# Side-chain swaps in a minibinder for a DUF2170 protein

The target is a DUF2170 family protein from Corallincola.

Target sequence: MSWTTQTLLDAMYELDAITSGEVTVSLVGDCLAATMHEQGDLPVVISISEDQMLMESVLFPVAVVKDKVALNDEFLRNHKYLPLSTVAIETINGEDHYVLFGALSATSTIENVMLELTSLADNVLTVAEACEDQIARHPAAE

Starting binder, the first template: MPELELEPDMTPEEAFERMVEYIEEKYEGNPFYAKLLRGKLRLALERTRELGEDEAVMVIVTVEGEANRYILTPEGIMAFFRDIAELLRRR

This is the structural model for those sequences.
């Protein structure tokens, strides 16, 4: 069984996590937009194409990092310790951003979809905290 | 390295702080990993404090490449910390 965006949305609406309000999910264009209320209203985009489902959340722009080369090295050395997630750089509206993402088969069970979603959101929180010292203090304060 | 011993009468906050001290010393050669692990333990602590009666939260903690899945209740946070402590001592 291969999910489409609509069939996944329909299945997610039956889950306790959605009916309880822990997660809000809606269709936005060809993707699902999830808001992870237990992780600070974190937005996650879920897209399904062909045989792959991708879940993605934005960390922060590359431009706010004190030392991009050092941070990239830390990410390459440590991303395997993020359960079910990894790190990438993505250009969004002409600006590079660090993102966390996870890739699943489009045939994944609903249980595995939710496991990935919650794991990704938790990883965003812990990565953001781990990176606090690597974020430039407000450059406009010059 | 100091021994990581979580005494039976520690509060979850005391156990968390003791584990953070140990983690930061054990992984002083990889402080980014130490921060990731600390963050997961803090998240677990905060989540279990927000739980109502009969509620649980799932967490996954990776200790040096092994992912470990836990279902935590408010009463289970100390057992969780002790399990992680055991994994840290073995590695």
């Amino acid at each position: 069984m291969s999910w489409t965006t609509q069939t996944l949305l329909d299945a997610m609406y039956e889950l306790d996590a959605i009916t309880s309000g822990e997660v809000t999910v809606s269709l936005v264009g060809d993707c699902l937009a999830a808001t992870m209320h237990e992780q600070g209203d974190l937005p996650v985009v879920i897209s399904i194409s062909e045989d792959q489902m991708l879940m993605e959340s934005v960390l922060f722009p590359v431009a706010v990092v004190k030392d991009k080369v050092a941070l990239n090295d830390e990410f390459l050395r440590n991303h395997k310790y993020l359960p079910l997630s990894t790190v990438a750089i993505e250009t969004i509206n002409g600006e590079d951003h660090y993102v966390l993402f996870g890739a699943l088969s489009a045939t994944s069970t609903i249980e595995n979809v939710m496991l990935e979603l919650t794991s990704l959101a938790d990883n965003v929180l812990t990565v953001a905290e781990a990176c606090e010292d690597q974020i430039a203090r407000h450059p406009a304060a010059e | 390295m100091p021994e990581l011993e979580l005494e039976p009468d520690m509060t979850p906050e005391e156990a968390f702080e003791r584990m953070v001290e140990y983690i930061e010393e054990k992984y002083e050669g990889n402080p980014f990993y130490a921060k990731l692990l600390r963050g997961k333990l803090r998240l677990a602590l905060e989540r279990t404090r927000e739980l109502g009666e009969d509620e649980a939260v799932m967490v996954i903690v990776t200790v040096e490449g092994e992912a470990n899945r836990y279902i935590l209740t408010p009463e289970g946070i100390m057992a969780f910390f002790r399990d992680i402590a055991e994994l840290l001592r073995r590695r």

Every structure and binding change here comes from computational prediction, not measurement.

## Candidate 1

The binder's Arg47 forms a salt bridge with target Asp122, hydrogen-bonds to Glu38's backbone and rests against Gln39. True or false: asparagine in place of Arg47 would favor binding?

Result: False; predicted binding weakens. Asn47 makes no lasting contact, probably being too short and lacking the charge to pair with Asp122. Binder Leu43 picks up target Leu125, which does not compensate.

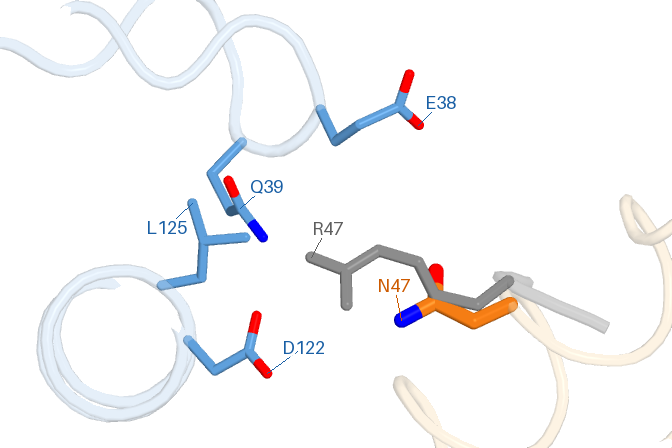
Asparagine (orange) in place of Arg47 (gray), with target Glu38, Gln39 and Asp122 in blue. Throughout, dashed lines are the polar contacts of just the one model drawn; some don't hold up in repeat predictions, and the text doesn't count them.

## Candidate 2

On the same helix, binder Lys35 touches target Ala130 and pairs with Asp133. Does methionine in place of Lys35 make a weaker binder?

Result: Yes, weaker in the prediction. Methionine keeps the Ala130 contact but loses the salt bridge, suggesting that the charge matters. Binder Leu36 also slips off Ala130.

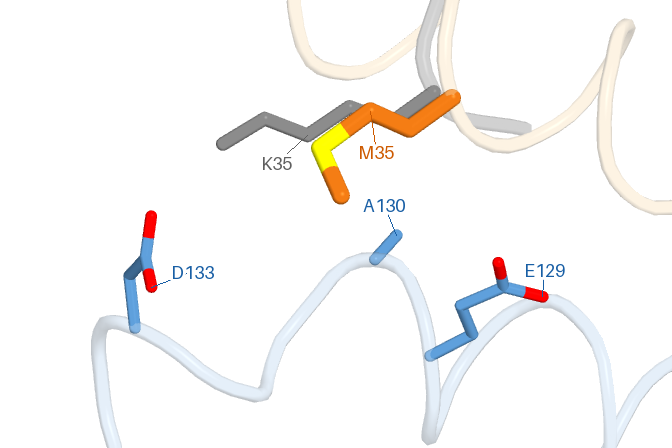
Methionine in place of Lys35, with target Glu129, Ala130 and Asp133.

## Candidate 3

Binder Leu36 nestles against target Leu82, Val127 and Ala130. Suppose we put glutamate in its place: is that an upgrade?

Result: No, a large predicted downgrade, with no reliable bound arrangement. Burying a charge among these nonpolar side chains is probably costly.

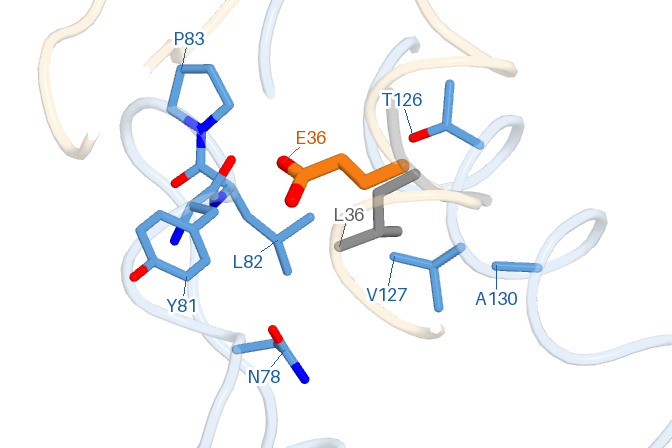
Glutamate in place of Leu36, overlaid on the template's pose, with target Leu82, Val127 and Ala130.

## Candidate 4

The template still has Arg47 reaching target Glu38, Gln39 and Asp122. Does methionine in place of Arg47 give a poorer binder?

Result: Yes, it is modelled as poorer. Met47 only grazes Asp122, and although binder Glu50 no longer sits near the like-charged Glu38, that does not rescue it. A long side chain without positive charge seems insufficient.

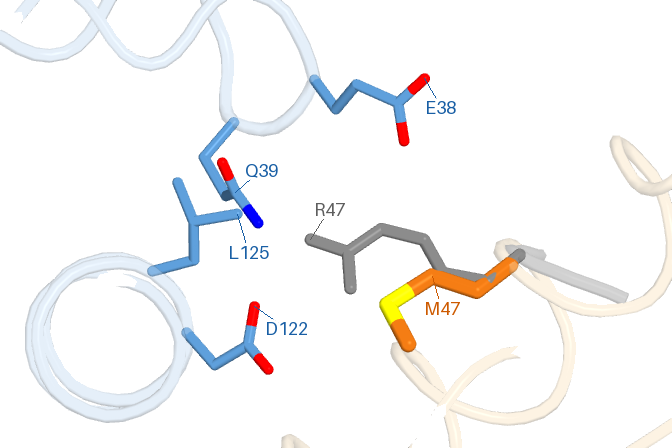
Methionine in place of Arg47, with target Glu38, Gln39 and Asp122.

## Candidate 5

Gly65, in a binder loop, just brushes target Tyr81. Is tryptophan in place of Gly65 a gain, a loss or neutral?

Result: Neutral for predicted binding, so glycine stays. The ring lies against target Lys80 and Tyr81, and binder Leu43 reaches target Leu125, but extra contact need not bring a benefit.

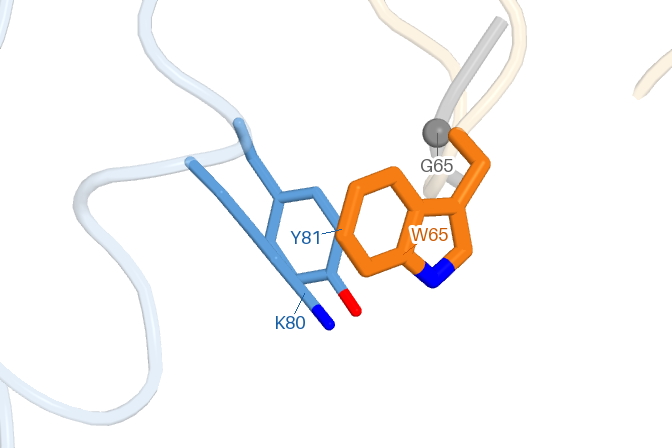
Tryptophan in place of Gly65, with target Lys80 and Tyr81.

## Candidate 6

Glu50, on the binder's helix, sits near another negative charge, target Glu38. Is asparagine in place of Glu50 tolerated without loss of affinity?

Result: Yes, with computed affinity about unchanged. Asn50 has no steady partner, while binder Met58 gains target Thr118. Any repulsion was probably minor, and the template keeps Glu50.

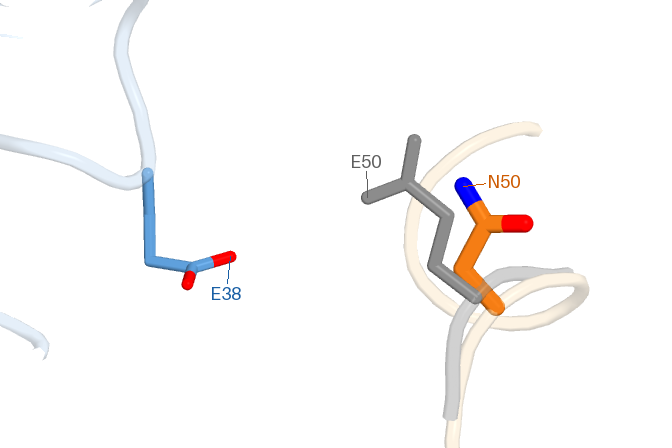
Asparagine in place of Glu50, with target Glu38.

## Candidate 7

The binder's helical Leu43 leans on target Asp122. True or false: phenylalanine in place of Leu43 would favor binding?

Result: False; predicted binding falls sharply, and the binder's placement becomes uncertain. The rigid ring may be too bulky to fit against the target's helix.

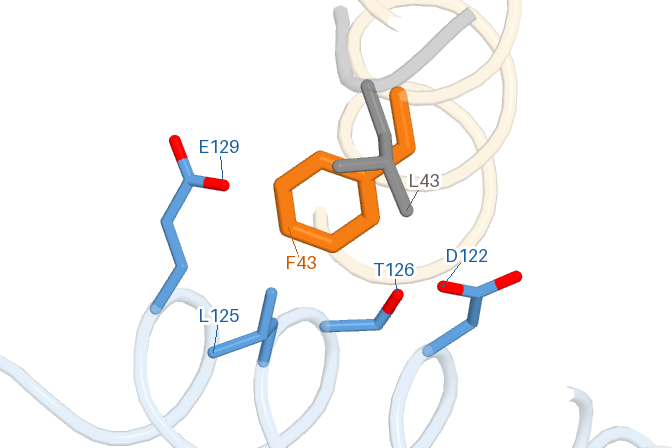
Phenylalanine in place of Leu43, with target Asp122, Leu125 and Thr126.

## Candidate 8

Early in the binder's helix, Phe32 sits among target Glu74, Phe75, Asn78, Ala130 and Cys131. Might asparagine in place of Phe32 weaken binding?

Result: Yes, it is predicted to be far weaker, with no dependable docking. A small polar amide presumably cannot replace a ring that spans two target helices.

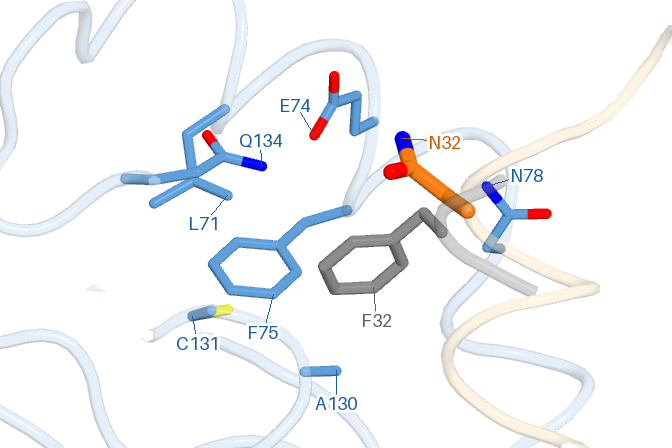
Asparagine in place of Phe32, with target Glu74, Phe75, Asn78, Ala130 and Cys131.

## Candidate 9

Suppose the binder has tyrosine in place of Leu36, its contact with target Leu82, Val127 and Ala130. Would that be an upgrade?

Result: No, a steep downgrade in modelled binding, and no trustworthy complex emerges. The site may lack room for the ring or a partner for its hydroxyl.

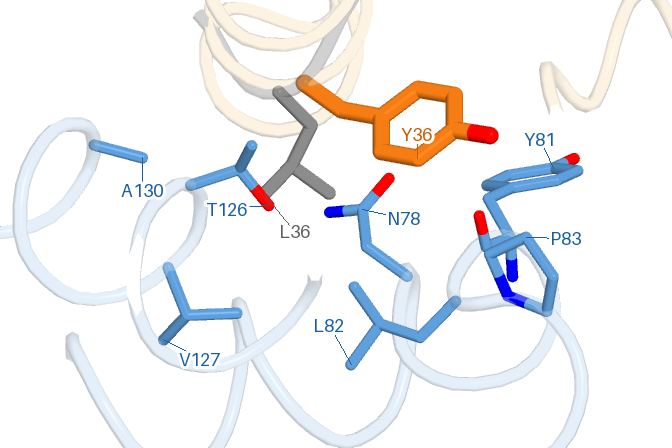
Tyrosine in place of Leu36, overlaid on the template's pose, with target Leu82, Val127 and Ala130.

## Candidate 10

Val59, on the binder's first strand, has no consistent target contact. Does leucine in place of Val59 give a poorer binder?

Result: No, a better one by prediction, and Leu59 joins the template. It lightly touches target Asp122, which hardly explains the gain. The longer side chain may adjust how the strand sits.

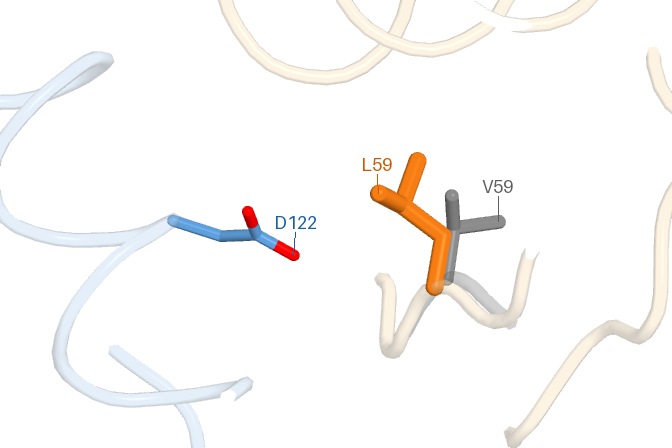
Leucine in place of Val59, with target Asp122.

## Candidate 11

Further along that strand, binder Thr62 meets target Tyr81. How would you label isoleucine in place of Thr62: gain, loss or neutral?

Result: A predicted loss. Ile62 touches both Tyr81 and Pro83 on the target, but binder Ile60 loses its contact with target Leu115. The added bulk may shift the strand.

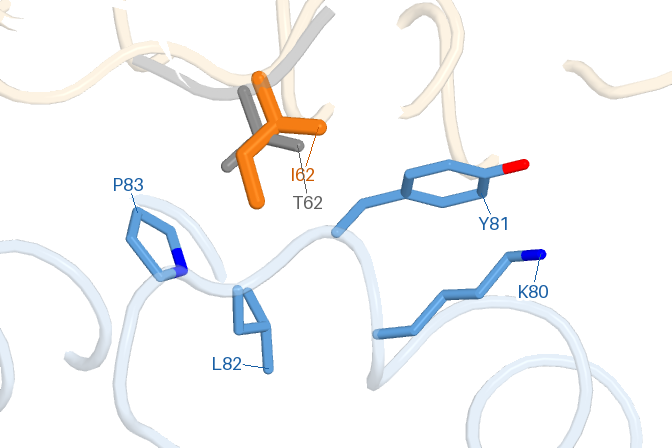
Isoleucine in place of Thr62, with target Tyr81 and Pro83.

## Candidate 12

In this template, Leu36 still contacts target Leu82, Val127 and Ala130. Is asparagine in place of Leu36 tolerated?

Result: No, expected affinity drops greatly, and the binder cannot be placed with confidence. Asparagine is close to leucine in size, so polarity is the likely problem.

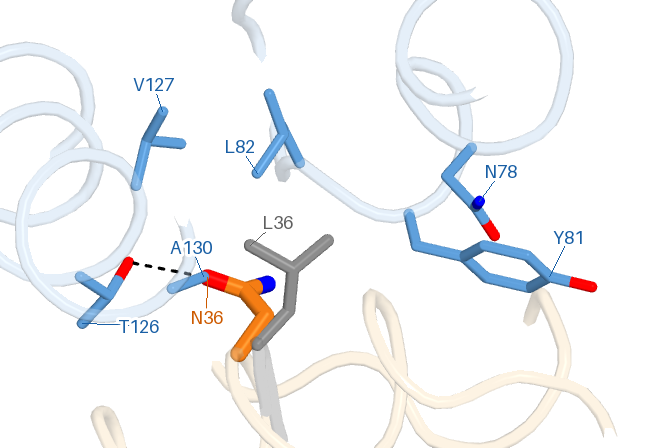
Asparagine in place of Leu36, with target Leu82, Val127 and Ala130.

## Candidate 13

True or false: arginine in place of binder Leu36, at that same nonpolar target patch, would favor binding?

Result: False; the prediction strongly disfavors it and leaves the pose unresolved. A long, positively charged side chain apparently suits this patch no better than a negative one.

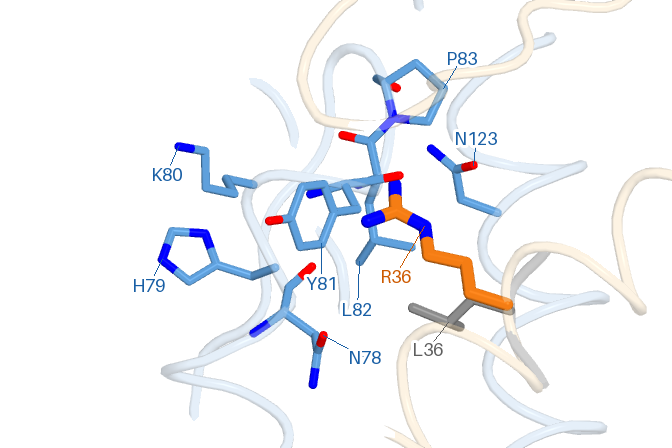
Arginine in place of Leu36, overlaid on the template's pose, with target Tyr81, Leu82 and Asn123.

## Candidate 14

Glu64, in a binder loop, only skims target Tyr81. Would valine in place of Glu64 make a weaker binder?

Result: Yes, much weaker as computed, with no convincing bound position. So slight a contact does not explain this; perhaps the loop needs the charge, or bends poorly around a branched residue.

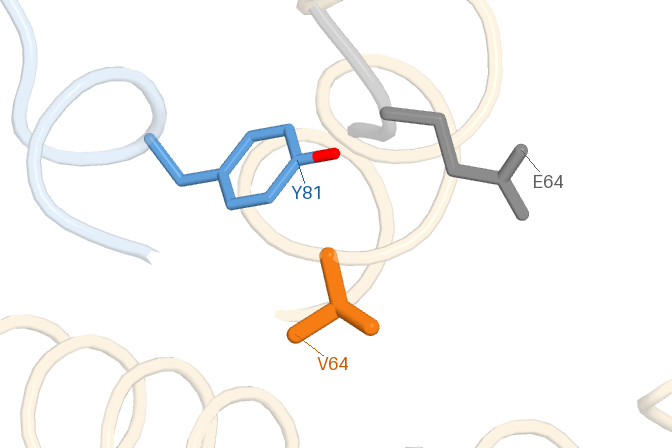
Valine in place of Glu64, overlaid on the template's pose, with target Tyr81.

## Candidate 15

Binder Thr62 remains against target Tyr81. Suppose we use aspartate in place of Thr62: is that an upgrade?

Result: Yes, a predicted upgrade, and the template now carries Asp62 alongside Leu59. Asp62 contacts target Tyr81 and Pro83, binder Ala67 also reaches Pro83, and binder Leu43 trades target Asp122 for Thr126.

Isoleucine touches the same two residues and fares worse, so those contacts alone are not the explanation. Aspartate's shape, or its charge near target Lys80, may help.

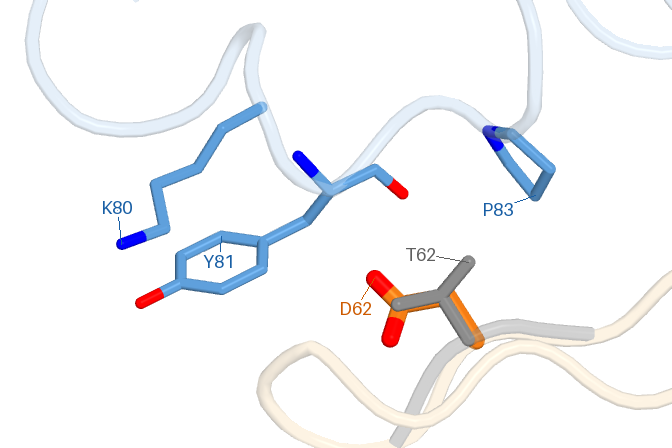
Aspartate in place of Thr62, with target Lys80, Tyr81 and Pro83.

## Candidate 16

Binder Glu50 now has no regular partner on the target. Does lysine in place of Glu50 give a poorer binder?

Result: No, a roughly equivalent one in the model, and the swap is not kept. Lys50 finds no partner either, though binder Leu43 regains target Asp122. Charge seems to matter little here.

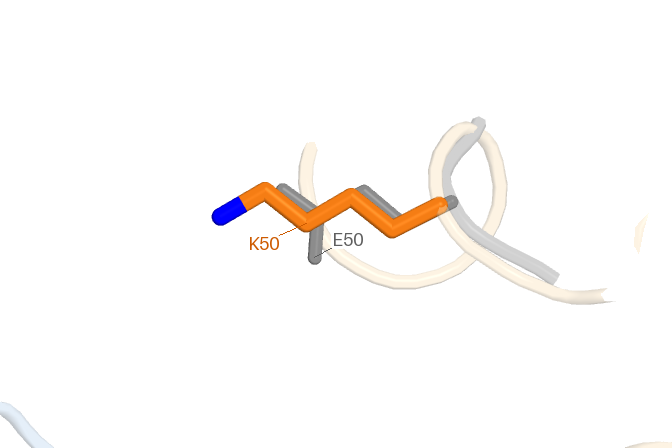
Lysine in place of Glu50, with no target residue near enough to draw.

## Candidate 17

In the current template, Arg47 holds only its salt bridge to target Asp122. Gain, loss or neutral for lysine in place of Arg47?

Result: Neutral, as predicted binding goes, so arginine stays. Lysine preserves the bridge, while binder Leu43 moves from target Thr126 to Asp122 and binder Glu50 nears target Glu38. Set beside asparagine and methionine, this suggests that positive charge is what counts.

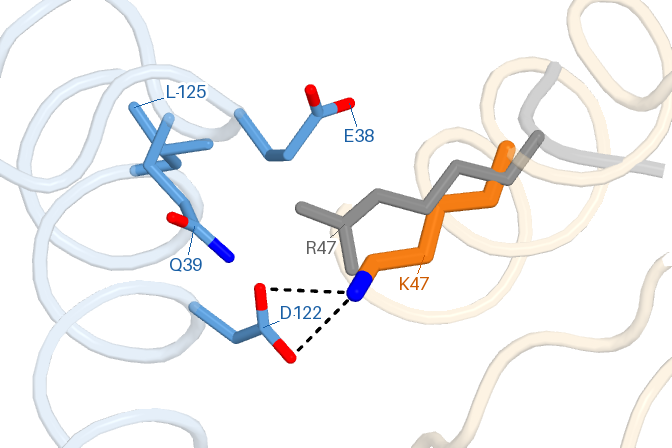
Lysine in place of Arg47, with target Glu38, Gln39 and Asp122.

## Candidate 18

Tyr33, on the binder's helix, lies against target Tyr81. Is tryptophan in place of Tyr33 tolerated without loss?

Result: No, computed affinity declines. Trp33 still meets Tyr81, but binder Ala67 loses target Pro83 as binder Leu43 regains target Asp122. The larger ring may nudge the binder's strands away from the target loop.

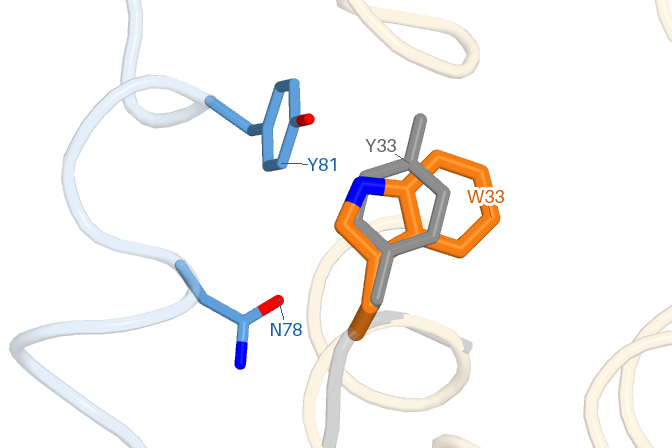
Tryptophan in place of Tyr33, with target Asn78 and Tyr81.

## Candidate 19

Binder Leu36 now rests on target Leu82 and Val127. True or false: proline in place of Leu36 would favor binding?

Result: False; modelled binding is far worse, and the docking is uncertain. Proline lacks the backbone hydrogen a helix relies on, so it probably distorts the helix as well as removing leucine's packing.

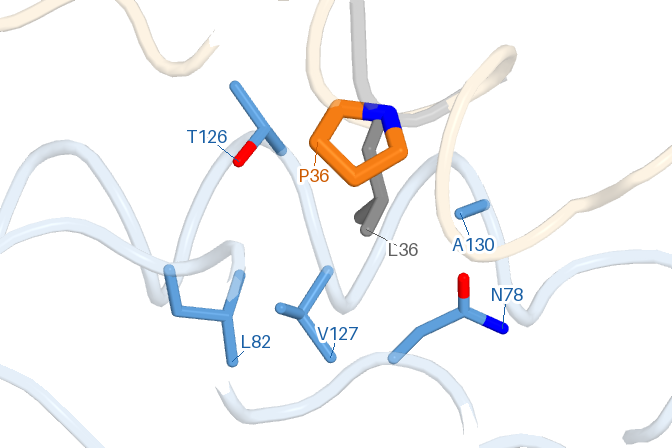
Proline in place of Leu36, overlaid on the template's pose, with target Leu82 and Val127.

## What this target wants

The best design is candidate 15, with leucine in place of Val59 and aspartate in place of Thr62. It has a confidently modelled interface and far better predicted binding than the start.

Final sequence: MPELELEPDMTPEEAFERMVEYIEEKYEGNPFYAKLLRGKLRLALERTRELGEDEAVMLIVDVEGEANRYILTPEGIMAFFRDIAELLRRR

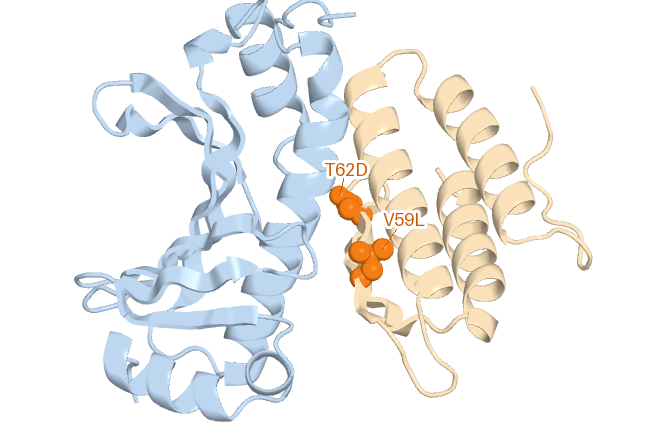
The final complex, with the target pale blue, the binder pale orange and the changed side chains, Leu59 and Asp62, as orange spheres.

The predictions favor a binder helix with closely fitted nonpolar anchors: Phe32 against target Phe75 and Cys131, Leu36 against target Leu82 and Val127, and Leu43 along the target helix. Beside them, they favor positive charges facing the target's acids: Lys35 for Asp133, and arginine or lysine at 47 for Asp122. Binder Asn30, Lys40 and Arg42 add polar links to target Asn78, Asn123 and Glu129, respectively, though no swap tests them.

The binder's strands cover target Tyr81, Pro83 and Leu115, and here the predictions prefer leucine at 59 and aspartate at 62. The swaps at binder positions 50 and 65 make little difference.

On the binder, the predictions argue against charged, polar or aromatic residues or proline at 36, a small polar residue at 32, more bulk at 33 or 43, uncharged residues at 35 or 47, isoleucine at 62 and valine at 64.